# Side-chain replacements in a minibinder for an ABM domain-containing protein

The target is an ABM domain-containing protein.

Target sequence: MGTQILTEVAARVDAQREEELLVGFHRLLQGPVPDGLVRTELLRGADGEWRIQTLWASREALDAMRALPEPPAAPSLFRSVGAEPHLAILEVAGQYADPVP

Starting binder: SNMTKAELKAYLAKLKERLEGFKQSKKDEKAEWKELKKETKGGPTEIDRKMYEYKIEWYDNKIEETKEDIKETKEEIKQA

Predicted starting complex, target first:
């Protein structure tokens, strides 16, 4: 319906905590998924940087998640491993996705 | 927004429910923190403390935002 929204949560994670981050992300994937979450990915960057990118079907879906009586899962995950996350909220202005064969 | 009086009253009820949810979540978090302090030999870790402080601040911000939305919605109903 409306413009899709990408939320990006980024943090530097100490090397000795990276396994905990991976385990925690997989646990989140096993739990309930907020309505309107299209996909989410845990991304390893350079120099200990990590990102969780989440694509939301609409602004309304993101707003509904943020109205829940719990702090958002991605920033909380980074804080649980001692990291200090930073959030960016972006509108998808264009995209391409090739179906996986 | 250009909501009707009936729609504004329904939205107000939803906001009040959200406010009580945030207040209850904050209360639960404080109780969990007290239990963690009692159960943890040597006290909670710095990570535990920072997580607790983050959650409390997050709930406080949500409570304040929701109270403002309630105040504004009540005024809109009065003028509708």
């Amino acid at each position: 319906m409306g413009t899709q929204i990408l939320t990006e949560v980024a943090a530097r994670v100490d090397a000795q905590r990276e396994e905990e981050l991976l385990v925690g992300f997989h646990r989140l994937l096993q739990g309930p998924v907020p309505d309107g979450l299209v996909r989410t990915e845990l991304l390893r960057g350079a120099d200990g940087e990590w990102r969780i990118q989440t694509l939301w079907a609409s602004r309304e879906a993101l707003d509904a998640m943020r109205a829940l009586p719990e702090p958002p899962a991605a920033p909380s995950l980074f804080r649980s491993v001692g990291a200090e996350p930073h959030l960016a909220i972006l509108e998808v202005a264009g995209q391409y996705a090739d179906p996986v064969p | 927004s250009n909501m009707t009086k009936a729609e504004l009253k329904a939205y107000l009820a939803k906001l009040k429910e959200r406010l009580e949810g945030f207040k209850q979540s904050k209360k639960d978090e404080k109780a969990e923190w007290k239990e963690l302090k009692k159960e943890t030999k040597g006290g909670p870790t710095e990570i535990d403390r920072k997580m607790y402080e983050y959650k409390i601040e997050w709930y406080d911000n949500k409570i304040e935002e929701t109270k403002e939305d309630i105040k504004e919605t009540k005024e809109e109903i009065k003028q509708a």

All structures and outcomes here come from prediction, and no affinity has been measured.

## Contacts along the binder's two helices

The first design makes the replacement G21N in binder helix 1, where the glycine only grazes target P69. Computed binding is about unchanged, and the starting binder remains the incumbent. N21 packs against that loop proline, but the added contact brings no evident benefit in this setting.

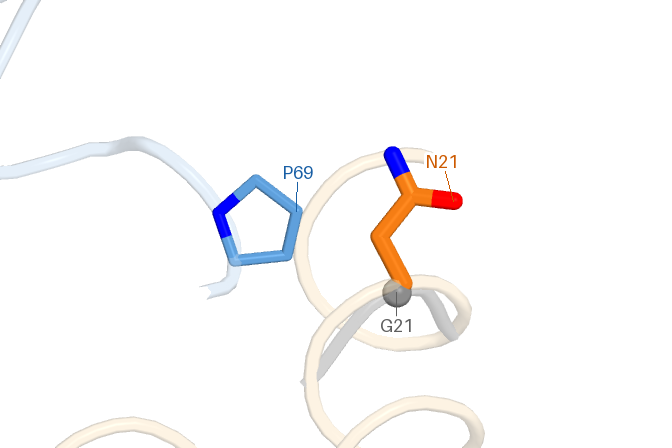
G21N beside target P69, with the old side chain in gray, the new one in orange and target residues in blue. Dashes in these pictures mark polar contacts in a single prediction; only those that persist from model to model count as bonds in the text.

Y54Q, in helix 2, replaces a tyrosine that rests against target R79. The design scores below the incumbent. Its placement on the target is uncertain, but flexible, polar glutamine probably lacks the broad face that an aromatic ring offers an arginine.

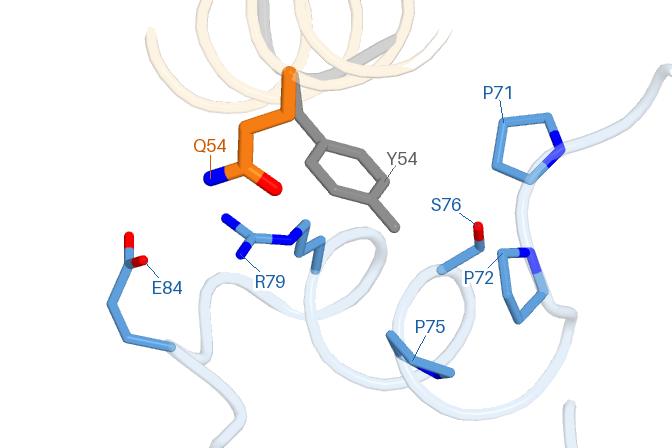
Y54Q overlaid on the earlier pose, with target P71, P72, P75, S76, R79 and E84.

In helix 1, R18 packs against target A67 and is replaced in R18E. Predicted affinity falls. No reliable arrangement of the complex emerges; a carboxylate may be a poor neighbor for the alanine's nonpolar methyl group.

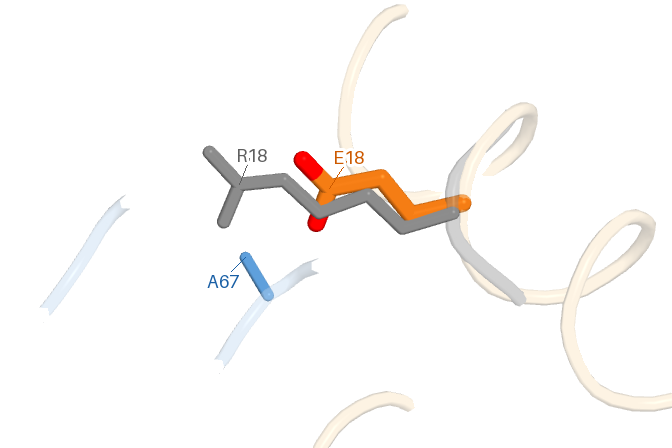
R18E superimposed on the earlier pose, near target A67.

Y54H puts a different ring in place of the tyrosine lying against target R79. This design is a poorer predicted binder. Its binding mode is unresolved, though the smaller, more polar imidazole plausibly covers too little surface.

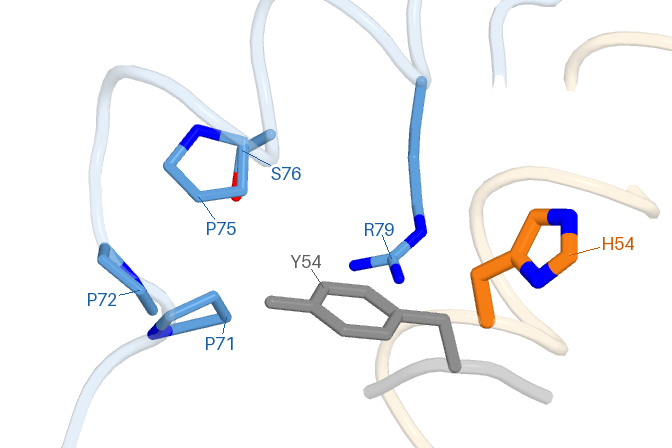
Y54H with target P71, P72, P75, S76 and R79.

W58G removes the helix 2 tryptophan that spans target loop residues E70, P71 and P72. Computed binding goes down. The model cannot dock the variant with confidence. Losing the indole presumably leaves the prolines uncovered, and glycine may also loosen the helix.

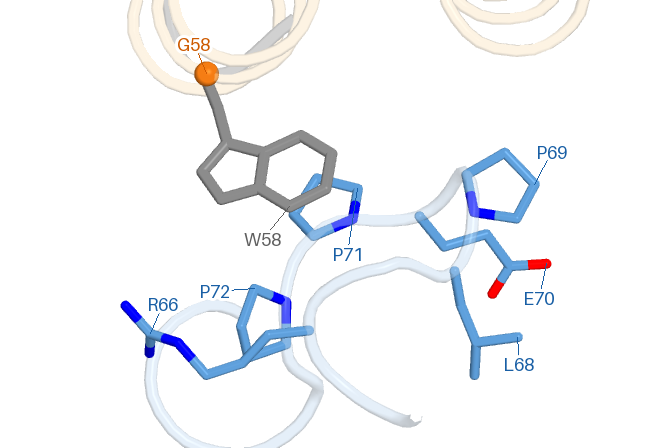
W58G laid over the earlier pose, with target R66 and L68 through P72.

K50L changes a helix 2 lysine that has no persistent contact with the target. The replacement is computed to be unfavorable. The complex is poorly defined and the contacts offer no explanation, although loss of a positive charge near target E84 could contribute.

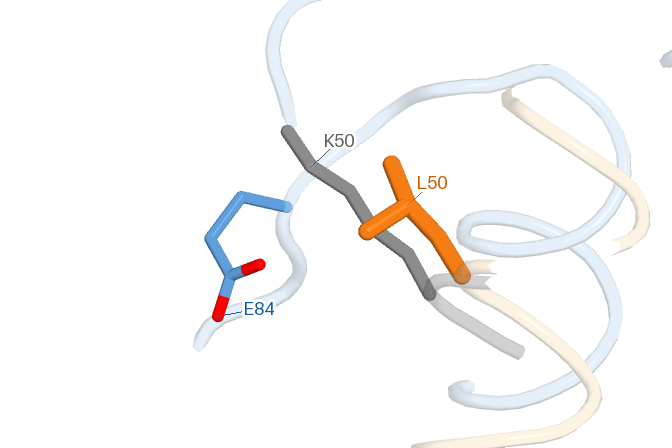
K50L near target E84.

F22I replaces the helix 1 phenylalanine that sits against target A67 and P69. Predicted affinity holds roughly level, so the incumbent stays. I22 keeps only the P69 contact, while binder W58 now reaches that proline too. A smaller hydrophobic group seems sufficient, perhaps because the tryptophan compensates.

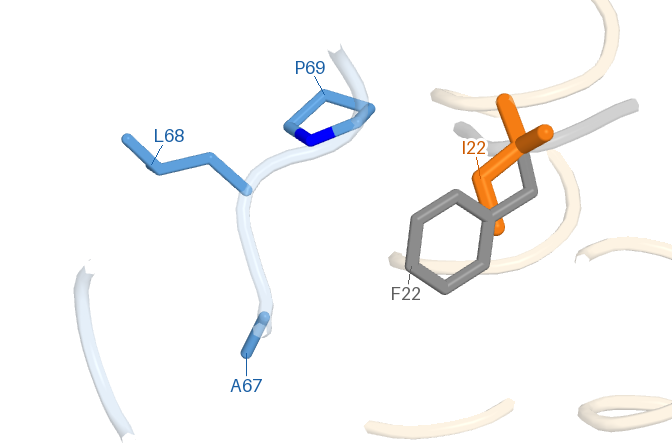
F22I with target A67, L68 and P69.

Y54W exchanges the tyrosine on target R79 for tryptophan. Computed binding goes up, and this design becomes the incumbent. W54 retains R79 and extends over target P71, P72, P75 and S76. Elsewhere, binder K50 forms a salt bridge with target E84, and binder K55 packs against target P71. The broad indole likely bridges the proline-rich loop and the adjoining helix as tyrosine, histidine and glutamine cannot.

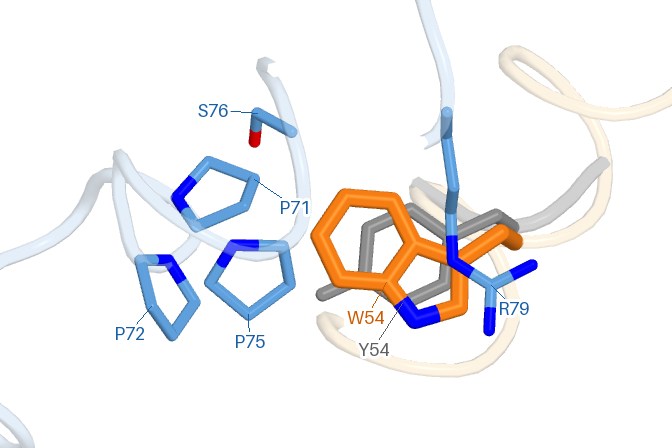
Y54W among target P71, P72, P75, S76 and R79.

## The interface margins near target S80 and P69

On the W54 background, I47T alters a helix 2 isoleucine that packs against target S80 and G82. The result scores below the incumbent. T47 still meets S80 but loses G82, suggesting that a shorter, more polar side chain covers this patch less well.

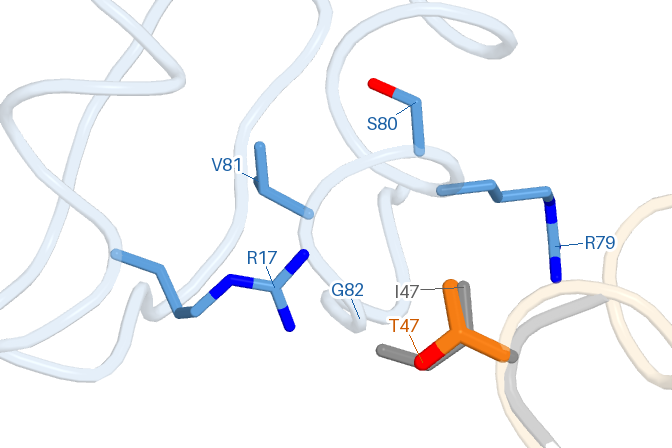
I47T with target R17 and R79 through G82.

G21N is now made alongside W54, again replacing the glycine that just brushes target P69. Predicted affinity rises, and N21 is carried forward. The asparagine packs against P69, as it did earlier, so this contact alone does not explain the different outcome. It may become useful only once W54 steadies the complex.

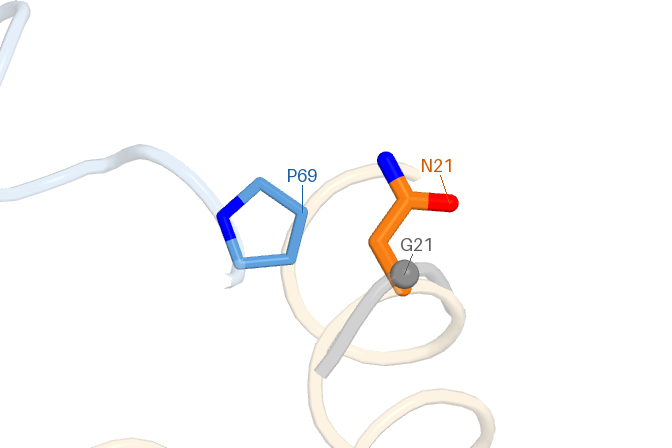
G21N next to target P69.

I47Y substitutes an aromatic ring for the isoleucine contacting target S80 and G82. Computed binding goes down sharply. With no dependable structure the cause is uncertain, but tyrosine may be too bulky where the binder approaches the target backbone.

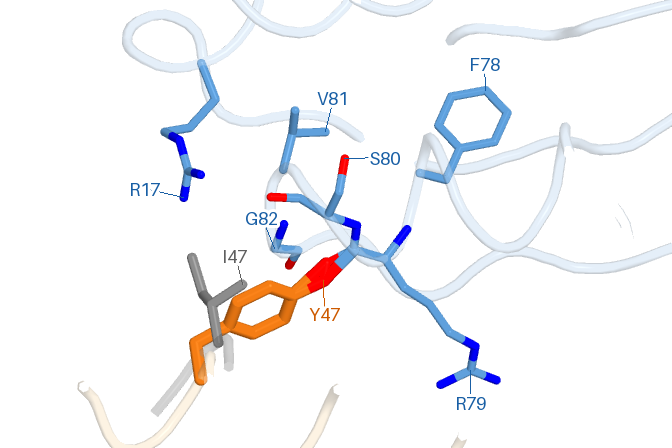
I47Y with target R17 and F78 through G82.

I47V shortens the same isoleucine, against target S80 and G82, by one carbon. The design is a poorer predicted binder than the incumbent. V47 preserves both contacts, so any loss is probably in how snugly it packs. Taken with threonine and tyrosine, this points to a narrow size preference.

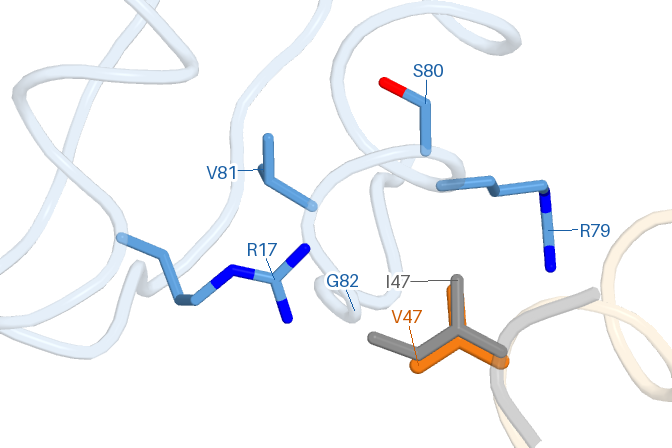
I47V with target R17 and R79 through G82.

## The target's proline-rich loop and flanking helices

In the incumbent, binder F22 lies across target A67, L68 and P69, and the next replacement is F22D. Predicted affinity falls steeply. D22 scarcely reaches P69, and that proline also loses its packing with binder N21 and its backbone hydrogen bond with binder S25. Binder K62 gains hydrogen bonds to the backbone of target A67 and L68 and packs on A67, evidently without making up the loss. Since isoleucine was tolerated, the site probably needs nonpolar bulk more than aromaticity.

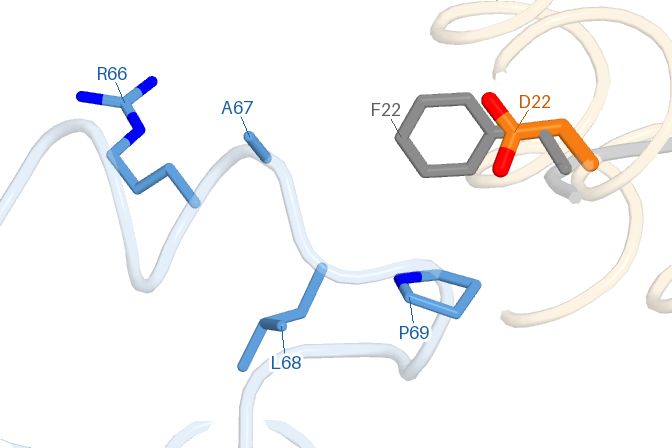
F22D with target R66, A67, L68 and P69.

W54L replaces the tryptophan covering target P71, P72, P75, S76 and R79. The design scores far below the incumbent. Its position on the target is ill defined. Hydrophobicity alone appears insufficient, as leucine lacks the indole's reach and flat face.

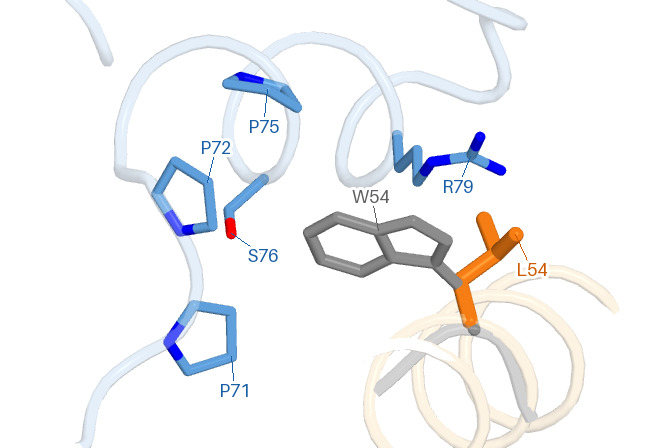
W54L overlaid on the earlier pose, with target P71, P72, P75, S76 and R79.

Y59H changes a helix 2 tyrosine that, in the incumbent, packs against target P71 and hydrogen-bonds to the backbone of target P69. The replacement is computed to be favorable and joins W54 and N21 in a new incumbent. H59 makes the same interactions, so the contacts leave the gain unexplained. The smaller ring may achieve them with better geometry.

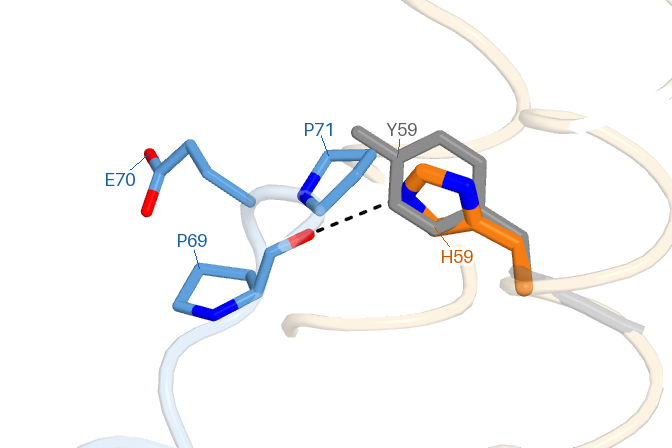
Y59H with target P69, E70 and P71.

R18I places a branched hydrocarbon where the arginine meets target A67. Computed binding barely moves, and R18 is retained. I18 hardly touches A67, which suggests that neither close packing nor positive charge is essential here. The earlier glutamate penalty may therefore reflect its negative charge.

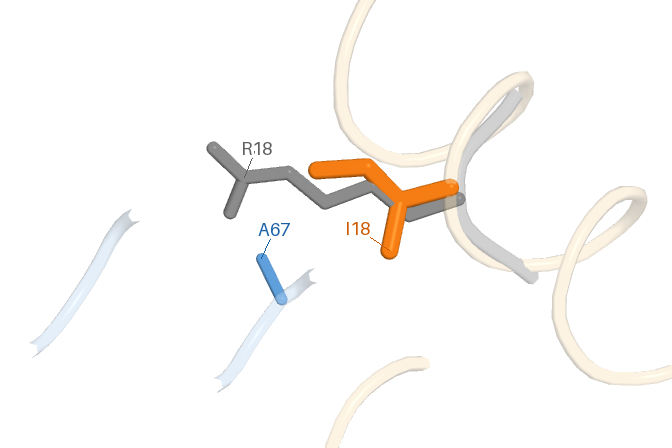
R18I near target A67.

W54R puts arginine in place of the tryptophan lying over target P71, P72, P75, S76 and R79. Predicted affinity falls by a large margin. The modelled orientation is unreliable, but arginine would likely cover the prolines poorly and bring a like charge close to R79.

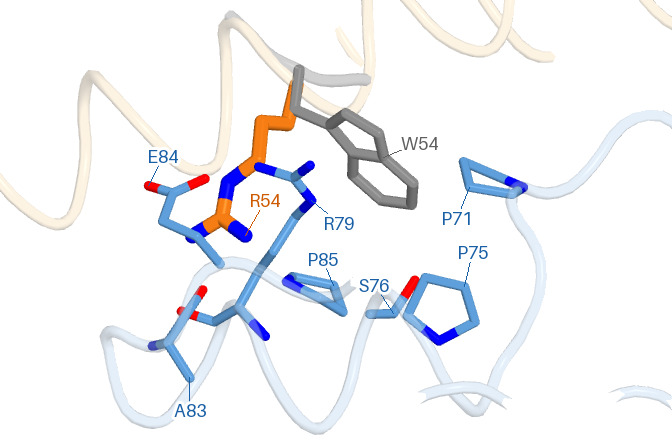
W54R superimposed on the earlier pose, with target P71, P75, S76, R79, A83, E84 and P85.

## The complex as a whole

The best design combines G21N, Y54W and Y59H. It is a far better predicted binder than the starting sequence, and its interface is modelled with confidence.

Final binder: SNMTKAELKAYLAKLKERLENFKQSKKDEKAEWKELKKETKGGPTEIDRKMYEWKIEWHDNKIEETKEDIKETKEEIKQA

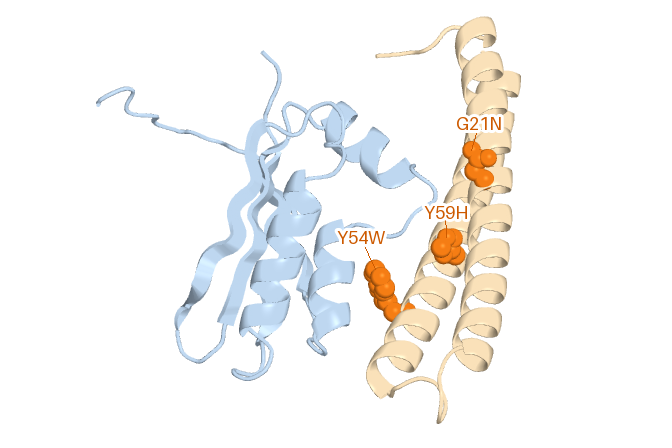
The final complex, with the target in pale blue, the binder in pale orange and side chains that differ from the start as orange spheres.

The predictions favor broad aromatic coverage of the target's proline-rich loop and the helix that follows it. Binder position 54 does best with tryptophan, which reaches from target P71 to R79, while W58 covers target P69 through P72. At binder position 59, histidine is preferred to tyrosine for packing on target P71 and hydrogen-bonding to the P69 backbone.

On binder helix 1, position 22 needs a hydrophobic group against target P69, either phenylalanine or isoleucine. Asparagine at 21 helps in the presence of W54, and position 18 accepts arginine or isoleucine. At the other margin, binder position 47 favors isoleucine against target S80 and G82. Binder M51, which packs on target S76, R79 and S80, is untested, as are S25 and K62, which hydrogen-bond to the backbone of target P69 and R66, respectively.

The computed results argue against acidic residues at binder positions 18 and 22, smaller or charged side chains at 54, glycine at 58, and either shrinking or enlarging residue 47. They also favor keeping lysine over leucine at binder position 50, even though its salt bridge with target E84 is not a steady feature of the models.